Side-chain replacements in a minibinder against a DinB-like domain-containing protein

The starting design was an 81-residue minibinder with three helices, modelled against a DinB-like domain-containing protein.

Target sequence: MIKKPRYDEYRPYFATYIDLVPDNADVLQVLKDNQQKTFDFFSSLSNEQAMYTYAEGKWTLKEVLGHMIDTERVFSYRAFVFSREDISLPGFDQDTYINSTDYNNRDILDLAGEYKALREATLYLYRSFSHEQLTRSGVASGNLVNVAALVHMTAGHELYHLNLIEERYQQ

Starting binder: SLTEEQKRERRRILRIARKAFQGAAEEVLDEGEDLDDVVADAKAKEKFRVHFRAKGGDPALADYVFDNFAELQDQSNADEQ

Modelled complex:
Amino acid sequence: MIKKPRYDEYRPYFATYIDLVPDNADVLQVLKDNQQKTFDFFSSLSNEQAMYTYAEGKWTLKEVLGHMIDTERVFSYRAFVFSREDISLPGFDQDTYINSTDYNNRDILDLAGEYKALREATLYLYRSFSHEQLTRSGVASGNLVNVAALVHMTAGHELYHLNLIEERYQQ
Amino acid sequence: SLTEEQKRERRRILRIARKAFQGAAEEVLDEGEDLDDVVADAKAKEKFRVHFRAKGGDPALADYVFDNFAELQDQSNADEQ
């Protein structure tokens, strides 16, 4: 079981994502269980339903899923790199990434399929980490972070968006 | 090299900064935003300035501390060994 990182193993700015993962949870099991929950939710939507937004200027449900995919690619890439070498990696601008592609013109079933495939690859990667690799760190967007923290941030970021969908998008 | 008084002050500043980062993040999430690596930086930096000053941080240092936190923390950890 991957231990929850200490507060000095990541930038405090991201503590709220990590805190969403229950303290004694198996984070890999959380990722696996939420893979099914996220896939089931988005694959149940028609393309018209997936264009819903809760307010002017907010993302559609397609863009929310696209952002979750973008972020998991970035977080898992950082975990992949930092498990192997201690270097600095750039940040990403989430709005630029969404605005530089057109998730709204993609079929929601295709996006859900991409999400599911990505998570499966992420789970293989994260299960492969030794205890020693989980302690390795690097700098991402100017912020110290270790591999264990990136694993928990992946889970917590998804939990944040699932909560946001429930609170704001299921009216 | 830093004096012991300067090292003690740096530790105090870093403690304040950690609390200010947490406060800024909580405020962004309460507004329904996501925590952004980069561009929420302008919004996050503004919120950080407010929290940093409120916790006793020198406002003139807020931007420098925000931009250089990882390096400052690494330097502090090395000096404590």

The binder's first helix laid R18, F21, A25 and L29 along target Y7, R11, P12, Y13, T16 and Y160. In the following loop, binder D34 hydrogen-bonded to target Y17, H67, H157 and H161, while binder L35 nestled against target Y13, F14 and Y17. Binder A44 in helix 2 met target Y13, and binder F69 in helix 3 met target P12. All structures and outcomes here were computed, not measured. Each mutant was built on the best binder so far, the incumbent, and compared with it.

The first mutant was A25G+A70P. A25 in helix 1 had rested on target Y13, and A70 in helix 3 had grazed target L144. With both replacements in place, predicted binding fell sharply. The mutant could not be placed reliably on the target. Glycine and proline both tend to destabilize helices, so either may have disturbed the fold.

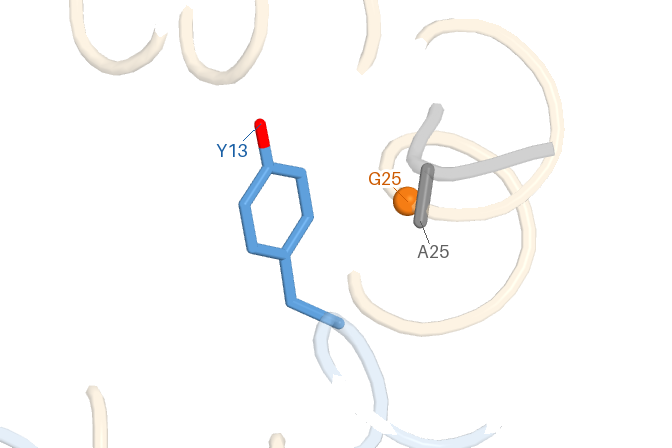
A25G near target Y13, with the mutant laid onto the earlier pose, the old side chain gray, the new one orange and the target blue. These views use one predicted model apiece and draw its polar contacts as dashes; the text follows the consensus of the predictions, so the two can differ.

A70N+D74A altered helix 3, where A70 had brushed target L144 and D74 had no lasting partner. The pair appeared beneficial to modelled binding and became the incumbent. N70 hydrogen-bonded to the backbone of target D8 and Y10 and leaned on target L144, while A74 just reached target D8. An amide probably suited the exposed backbone of this loop, though removing an acid near target D8 may also have helped.

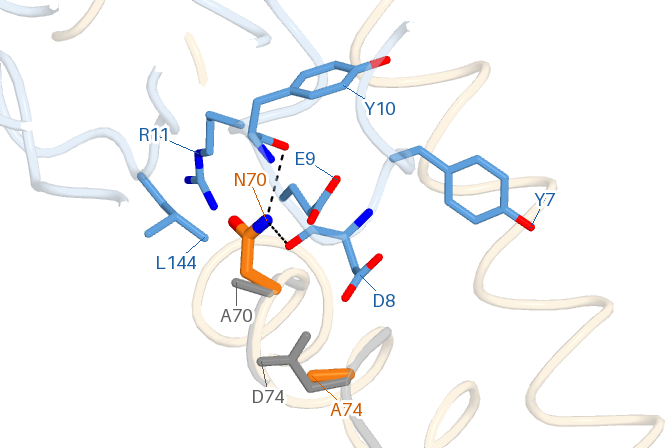
A70N+D74A beside target D8, Y10 and L144, with the old binder laid onto the new pose.

L29V+Q73R replaced a helix 1 leucine lying against target T16, Y17 and Y160, and a helix 3 glutamine lying against target Y7 and D8. The computed outcome was a steep decline in binding. No dependable pose emerged, so contacts could not explain it, although valine is shorter than leucine and less suited to a helix.

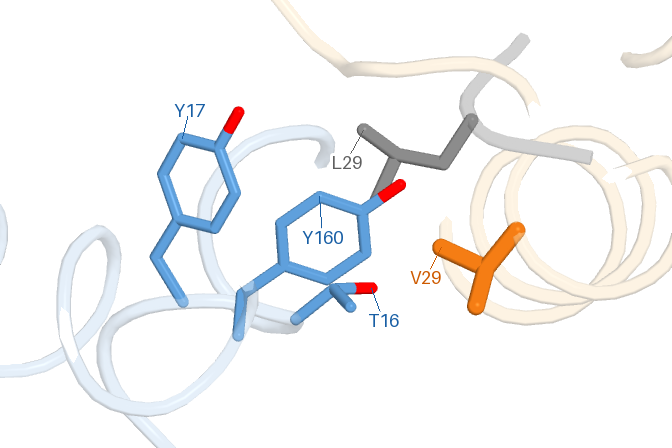
L29V with target T16, Y17 and Y160.

F21M+L29I changed the same leucine along with F21, which had covered target R11, P12 and Y13 from helix 1. This lowered predicted affinity. M21 kept only target P12, and I29 lost target Y17. The flat ring and the leucine's shape probably each fitted this tyrosine-rich surface better.

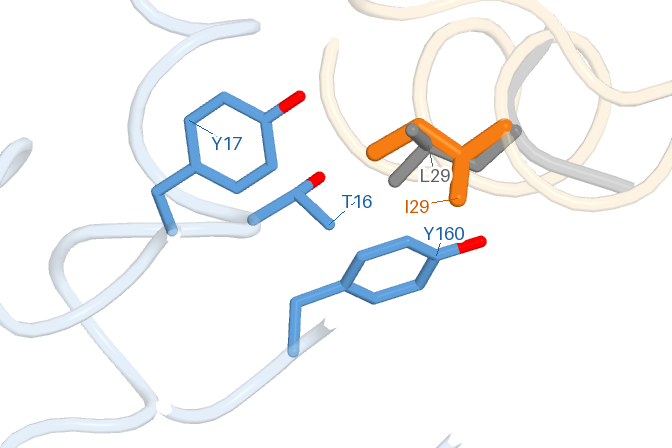
L29I with target T16, Y17 and Y160.

A44I+N77H replaced the helix 2 alanine on target Y13 and a helix 3 asparagine hydrogen-bonded to target D8. With these in place, predicted binding rose greatly, and both were carried forward. I44 stayed on target Y13, plausibly covering more of its ring, and H77 settled against target R6. In the binder's loop, D36 gained contact with target F14 and F75, and D37 bonded to the backbone of target Q94. Neither replacement could be credited alone.

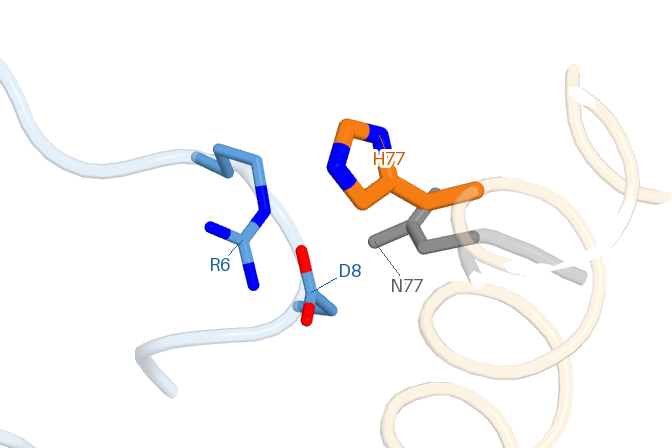
N77H with target R6 and D8.

In R18W+D34T, the helix 1 arginine had touched target Y7, and the loop aspartate had hydrogen-bonded to target Y17, H67 and H157. The pair appeared highly detrimental to modelled binding. W18 spread over target Y7, P12 and A15, while T34 touched target W59, Q94 and H161 without the former hydrogen bonds. Losing that polar network likely outweighed any added surface.

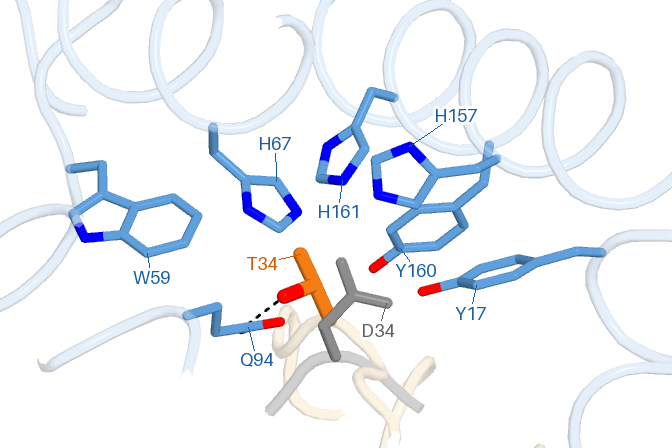
D34T among target Y17, W59, H67, Q94, H157 and H161.

E31Q+Q73D changed a helix 1 glutamate that skimmed target K58 and the glutamine resting on target Y7 and D8. The predicted outcome was a decline in binding. Q31 had no regular partner, and D73 lost target Y7 while bringing its negative charge close to target D8, which suggested repulsion.

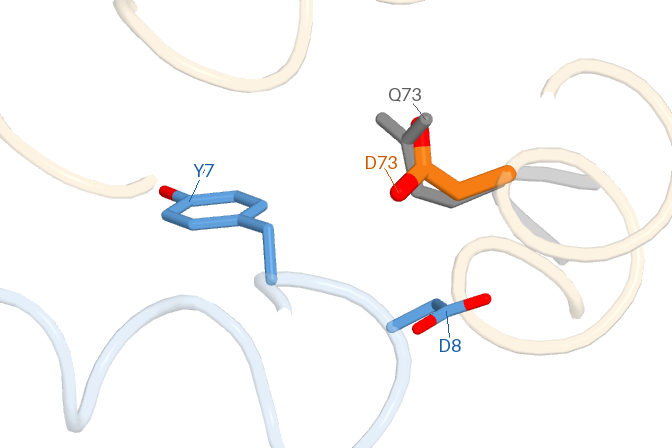
Q73D with target Y7 and D8.

D34I+N70I replaced the aspartate bonded to target Y17, H67 and H157 and the asparagine bonded to the backbone of target D8 and Y10. This greatly lowered expected affinity. I34 touched only target Q94, and I70 lay against target D8 and L144. Binder L35 also lost its backbone bond to target Y17. Isoleucine's side chain cannot form hydrogen bonds, a probable handicap at both sites.

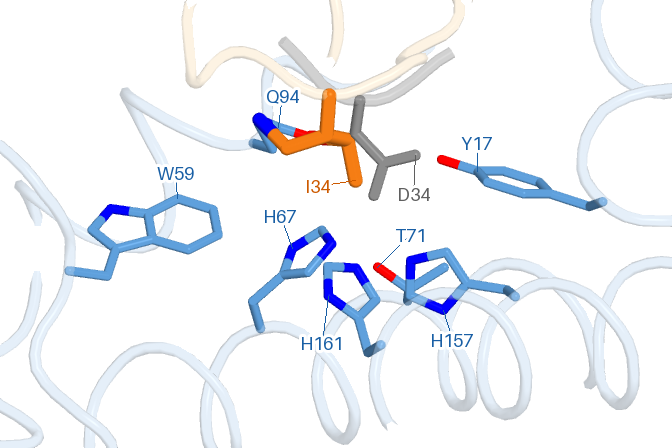
D34I among target Y17, H67, Q94, H157 and H161.

R18L+D36I changed the arginine on target Y7 and a loop aspartate that touched target F14 and F75 and formed a salt bridge with target R78. With both in place, computed binding fell steeply. L18 kept target Y7, whereas I36 shifted to target F92. Binder D37 took over the bridge but lost its bond to target Q94, so the rearranged loop may have been a poor substitute.

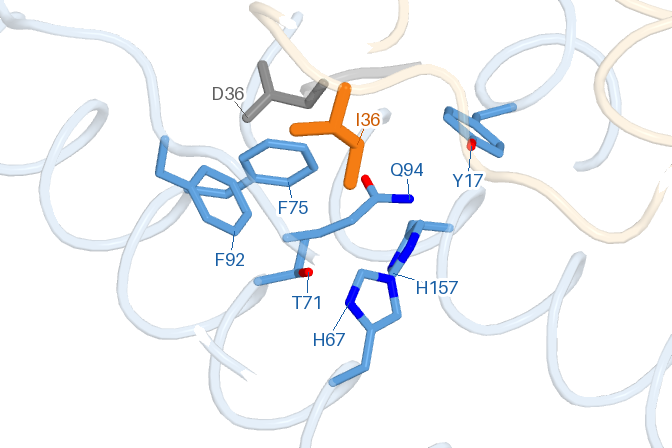
D36I near target Y17, F75, F92 and Q94.

V50E+N70A combined a helix 2 position lacking steady target contact with the asparagine that held the backbone of target D8 and Y10. It appeared detrimental to predicted binding. E50 stayed uninvolved, and A70 only grazed target D8. The missing hydrogen bonds were the likeliest cause.

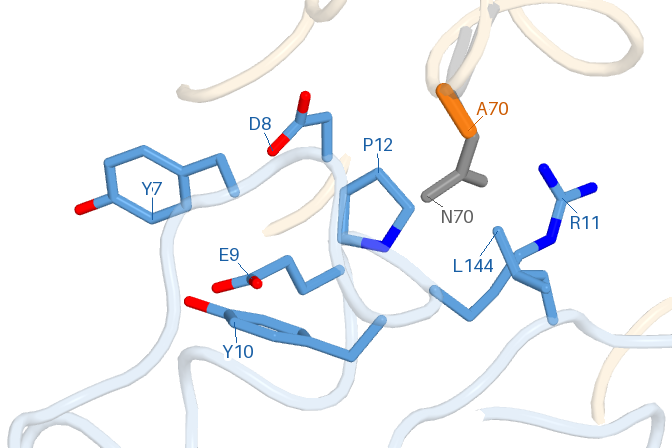
N70A beside target Y7 through P12 and L144.

N70M+A74H changed that asparagine and the alanine one helical turn away, which now sat against target D8. The modelled outcome was a large decline in binding. M70 lay along target D8, E9 and Y10 without hydrogen bonds, H74 scarcely reached target D8, and binder R18 left target Y7. Bulkier side chains apparently could not stand in for the close polar fit.

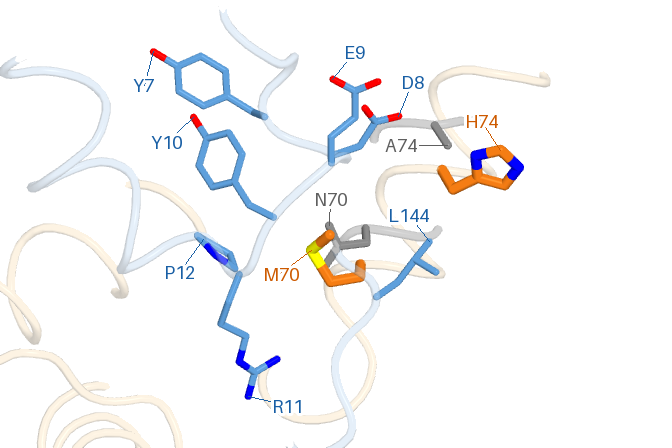
N70M+A74H beside target Y7, D8, E9 and Y10.

F21S+N70I replaced the ring lying on target P12 and Y13 and the amide bonded to target D8 and Y10. This sharply lowered predicted affinity. S21 kept the same neighbours with far less nonpolar surface to offer, and I70 touched target D8, Y10, R11 and L144 but made no hydrogen bond. Either loss could have mattered.

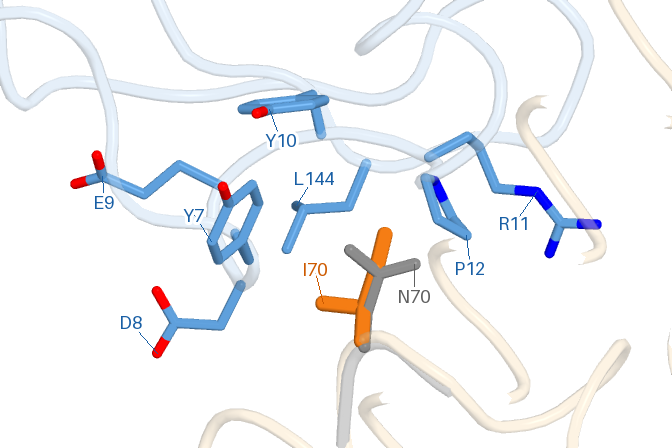
N70I beside target D8, Y10, R11 and L144.

D41K+I44F altered helix 2, where D41 had formed a salt bridge with target R11 and a hydrogen bond with target Y13, the ring that binder I44 also touched. With the pair in place, expected binding fell. F44 remained on target Y13, but K41 turned to the backbone of target S141. Reversing the charge near target R11 probably cost a useful pairing.

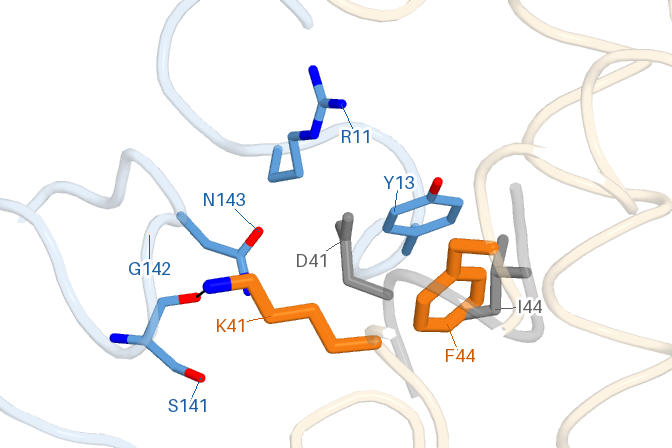
D41K+I44F with target R11, Y13 and S141.

L35I+D36R changed the loop leucine set among target Y13, F14 and Y17 and the aspartate paired with target R78. It appeared strongly detrimental to computed binding. I35 lost target F14, and R36 paired with target D95, leaving target R78 to binder D37. The new salt bridges seemingly did not make up for the altered seating of the loop.

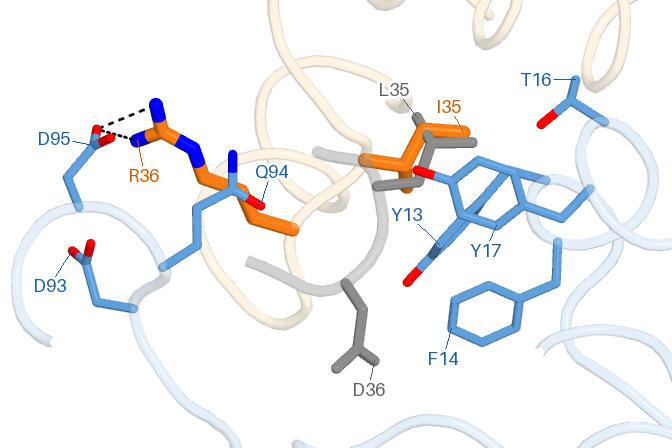
L35I+D36R with target Y13, F14, Y17, Q94 and D95.

H51F+N70S replaced a helix 2 histidine with no steady target partner and the asparagine bonded to target D8 and Y10. The predicted outcome was a large drop in binding. F51 made no lasting contact, and S70 merely brushed target D8, Y10 and P12. Serine, though polar, was probably too short to make asparagine's bonds.

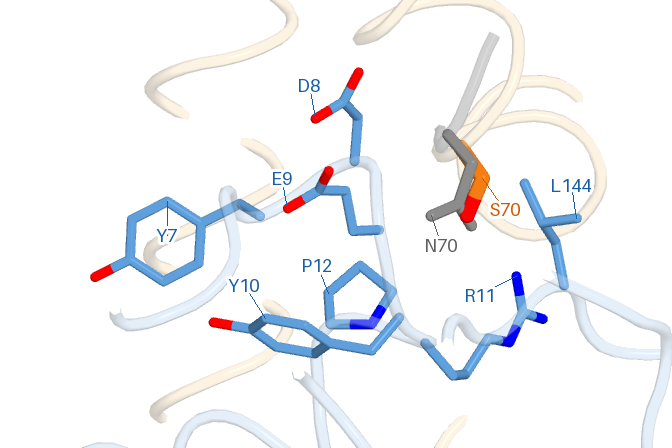
N70S beside target D8, Y10 and P12.

N70A+Q81L changed the same asparagine and the binder's terminal glutamine, which had no regular target contact. This greatly lowered modelled affinity. A70 again only grazed target D8, and L81 stayed free. The lost hydrogen bonds probably contributed, but the contacts did not explain why this mutant fared worse than V50E+N70A.

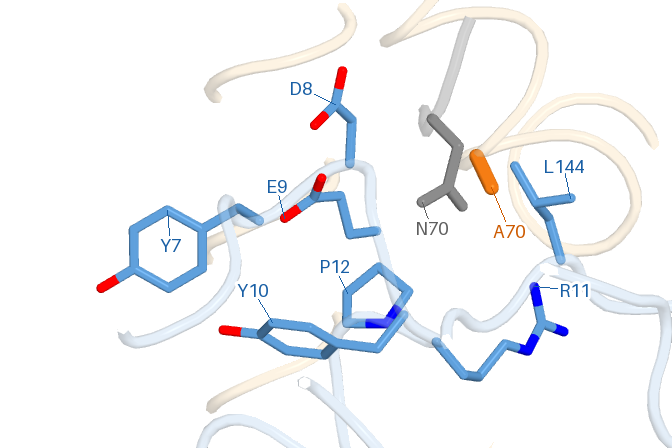
N70A with target Y7 through P12 and L144.

E33L+V39R replaced a loop glutamate close to the like-charged target D95 and a helix 2 valine with no steady partner. With both in place, predicted binding rose, and the mutant became the incumbent. L33 lightly touched target Q94, and R39 formed salt bridges with target D93 and D95. Binder G32 gained a backbone bond to target Q94, while binder D34 traded its bond to target Y17 for one to target H161. Removing an acid and adding a base probably suited this acidic patch, though their shares were not separated.

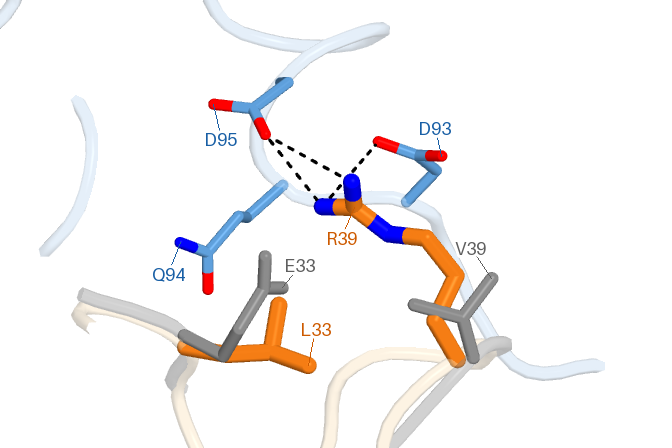
E33L+V39R with target D93, Q94 and D95.

D34L+D36V replaced the aspartate bonded to target H67, H157 and H161 and the one paired with target R78. It appeared severely detrimental to predicted binding. L34 touched target W59, H67, Q94, Y160 and H161, and V36 touched target Y17, T71, F75 and F92, but the side-chain hydrogen bonds and salt bridge were gone. Despite its aromatic lining, this site seemed to need polar partners.

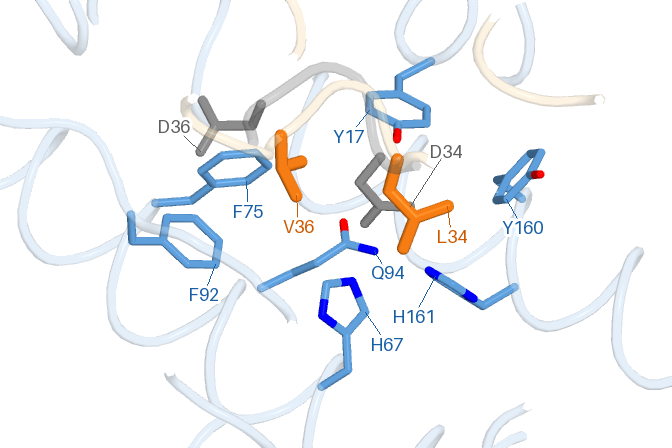
D34L+D36V among target Y17, H67, F75, F92, Q94, Y160 and H161.

The best design overall carried E33L+V39R+A44I+A70N+D74A+N77H. It was predicted to bind far better than the start, and its interface was modelled with confidence.

Final binder: SLTEEQKRERRRILRIARKAFQGAAEEVLDEGLDLDDVRADAKIKEKFRVHFRAKGGDPALADYVFDNFNELQAQSHADEQ

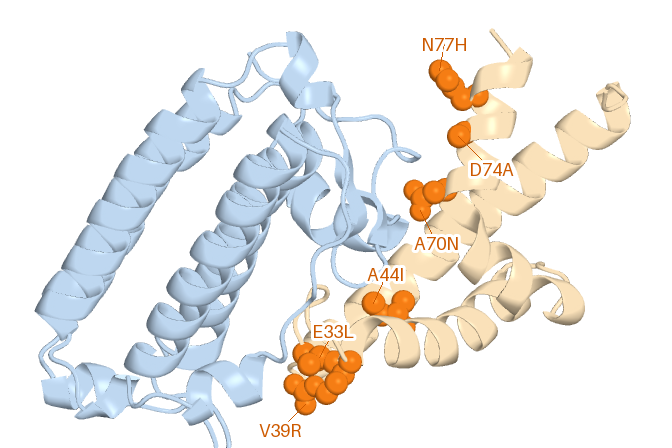
The whole final complex, with the target pale blue, the binder pale orange and side chains that differ from the start as orange spheres.

The predictions favored polar anchors in the binder's loop and third helix. In the loop, that meant aspartate at 34 facing target H67, H157 and H161, and aspartate at 36 paired with target R78, with leucine at 35 set among target Y13, F14 and Y17. In helix 3, it meant asparagine at 70 reaching the backbone of target D8 and Y10. Every mutant that gave up D34, D36 or N70 ranked lower, even when the new side chain touched more of the target.

Around these anchors, the predictions favored nonpolar cover: phenylalanine at binder position 21 and isoleucine at 44 on target Y13, and leucine at 29 on target Y17 and Y160. They also favored matched charges, with binder D41 beside target R11, and binder R39 and an uncharged residue 33 near target D93 and D95. Binder A74 and H77 accompanied predicted gains beside target D8 and R6. The choices to avoid were nonpolar or shortened anchors, an acid near target D8, a base at binder position 36 or 41, and glycine or proline within the contacting helices. Because replacements always came in pairs, each single-position preference remained an inference, best supported at binder positions 34, 36 and 70.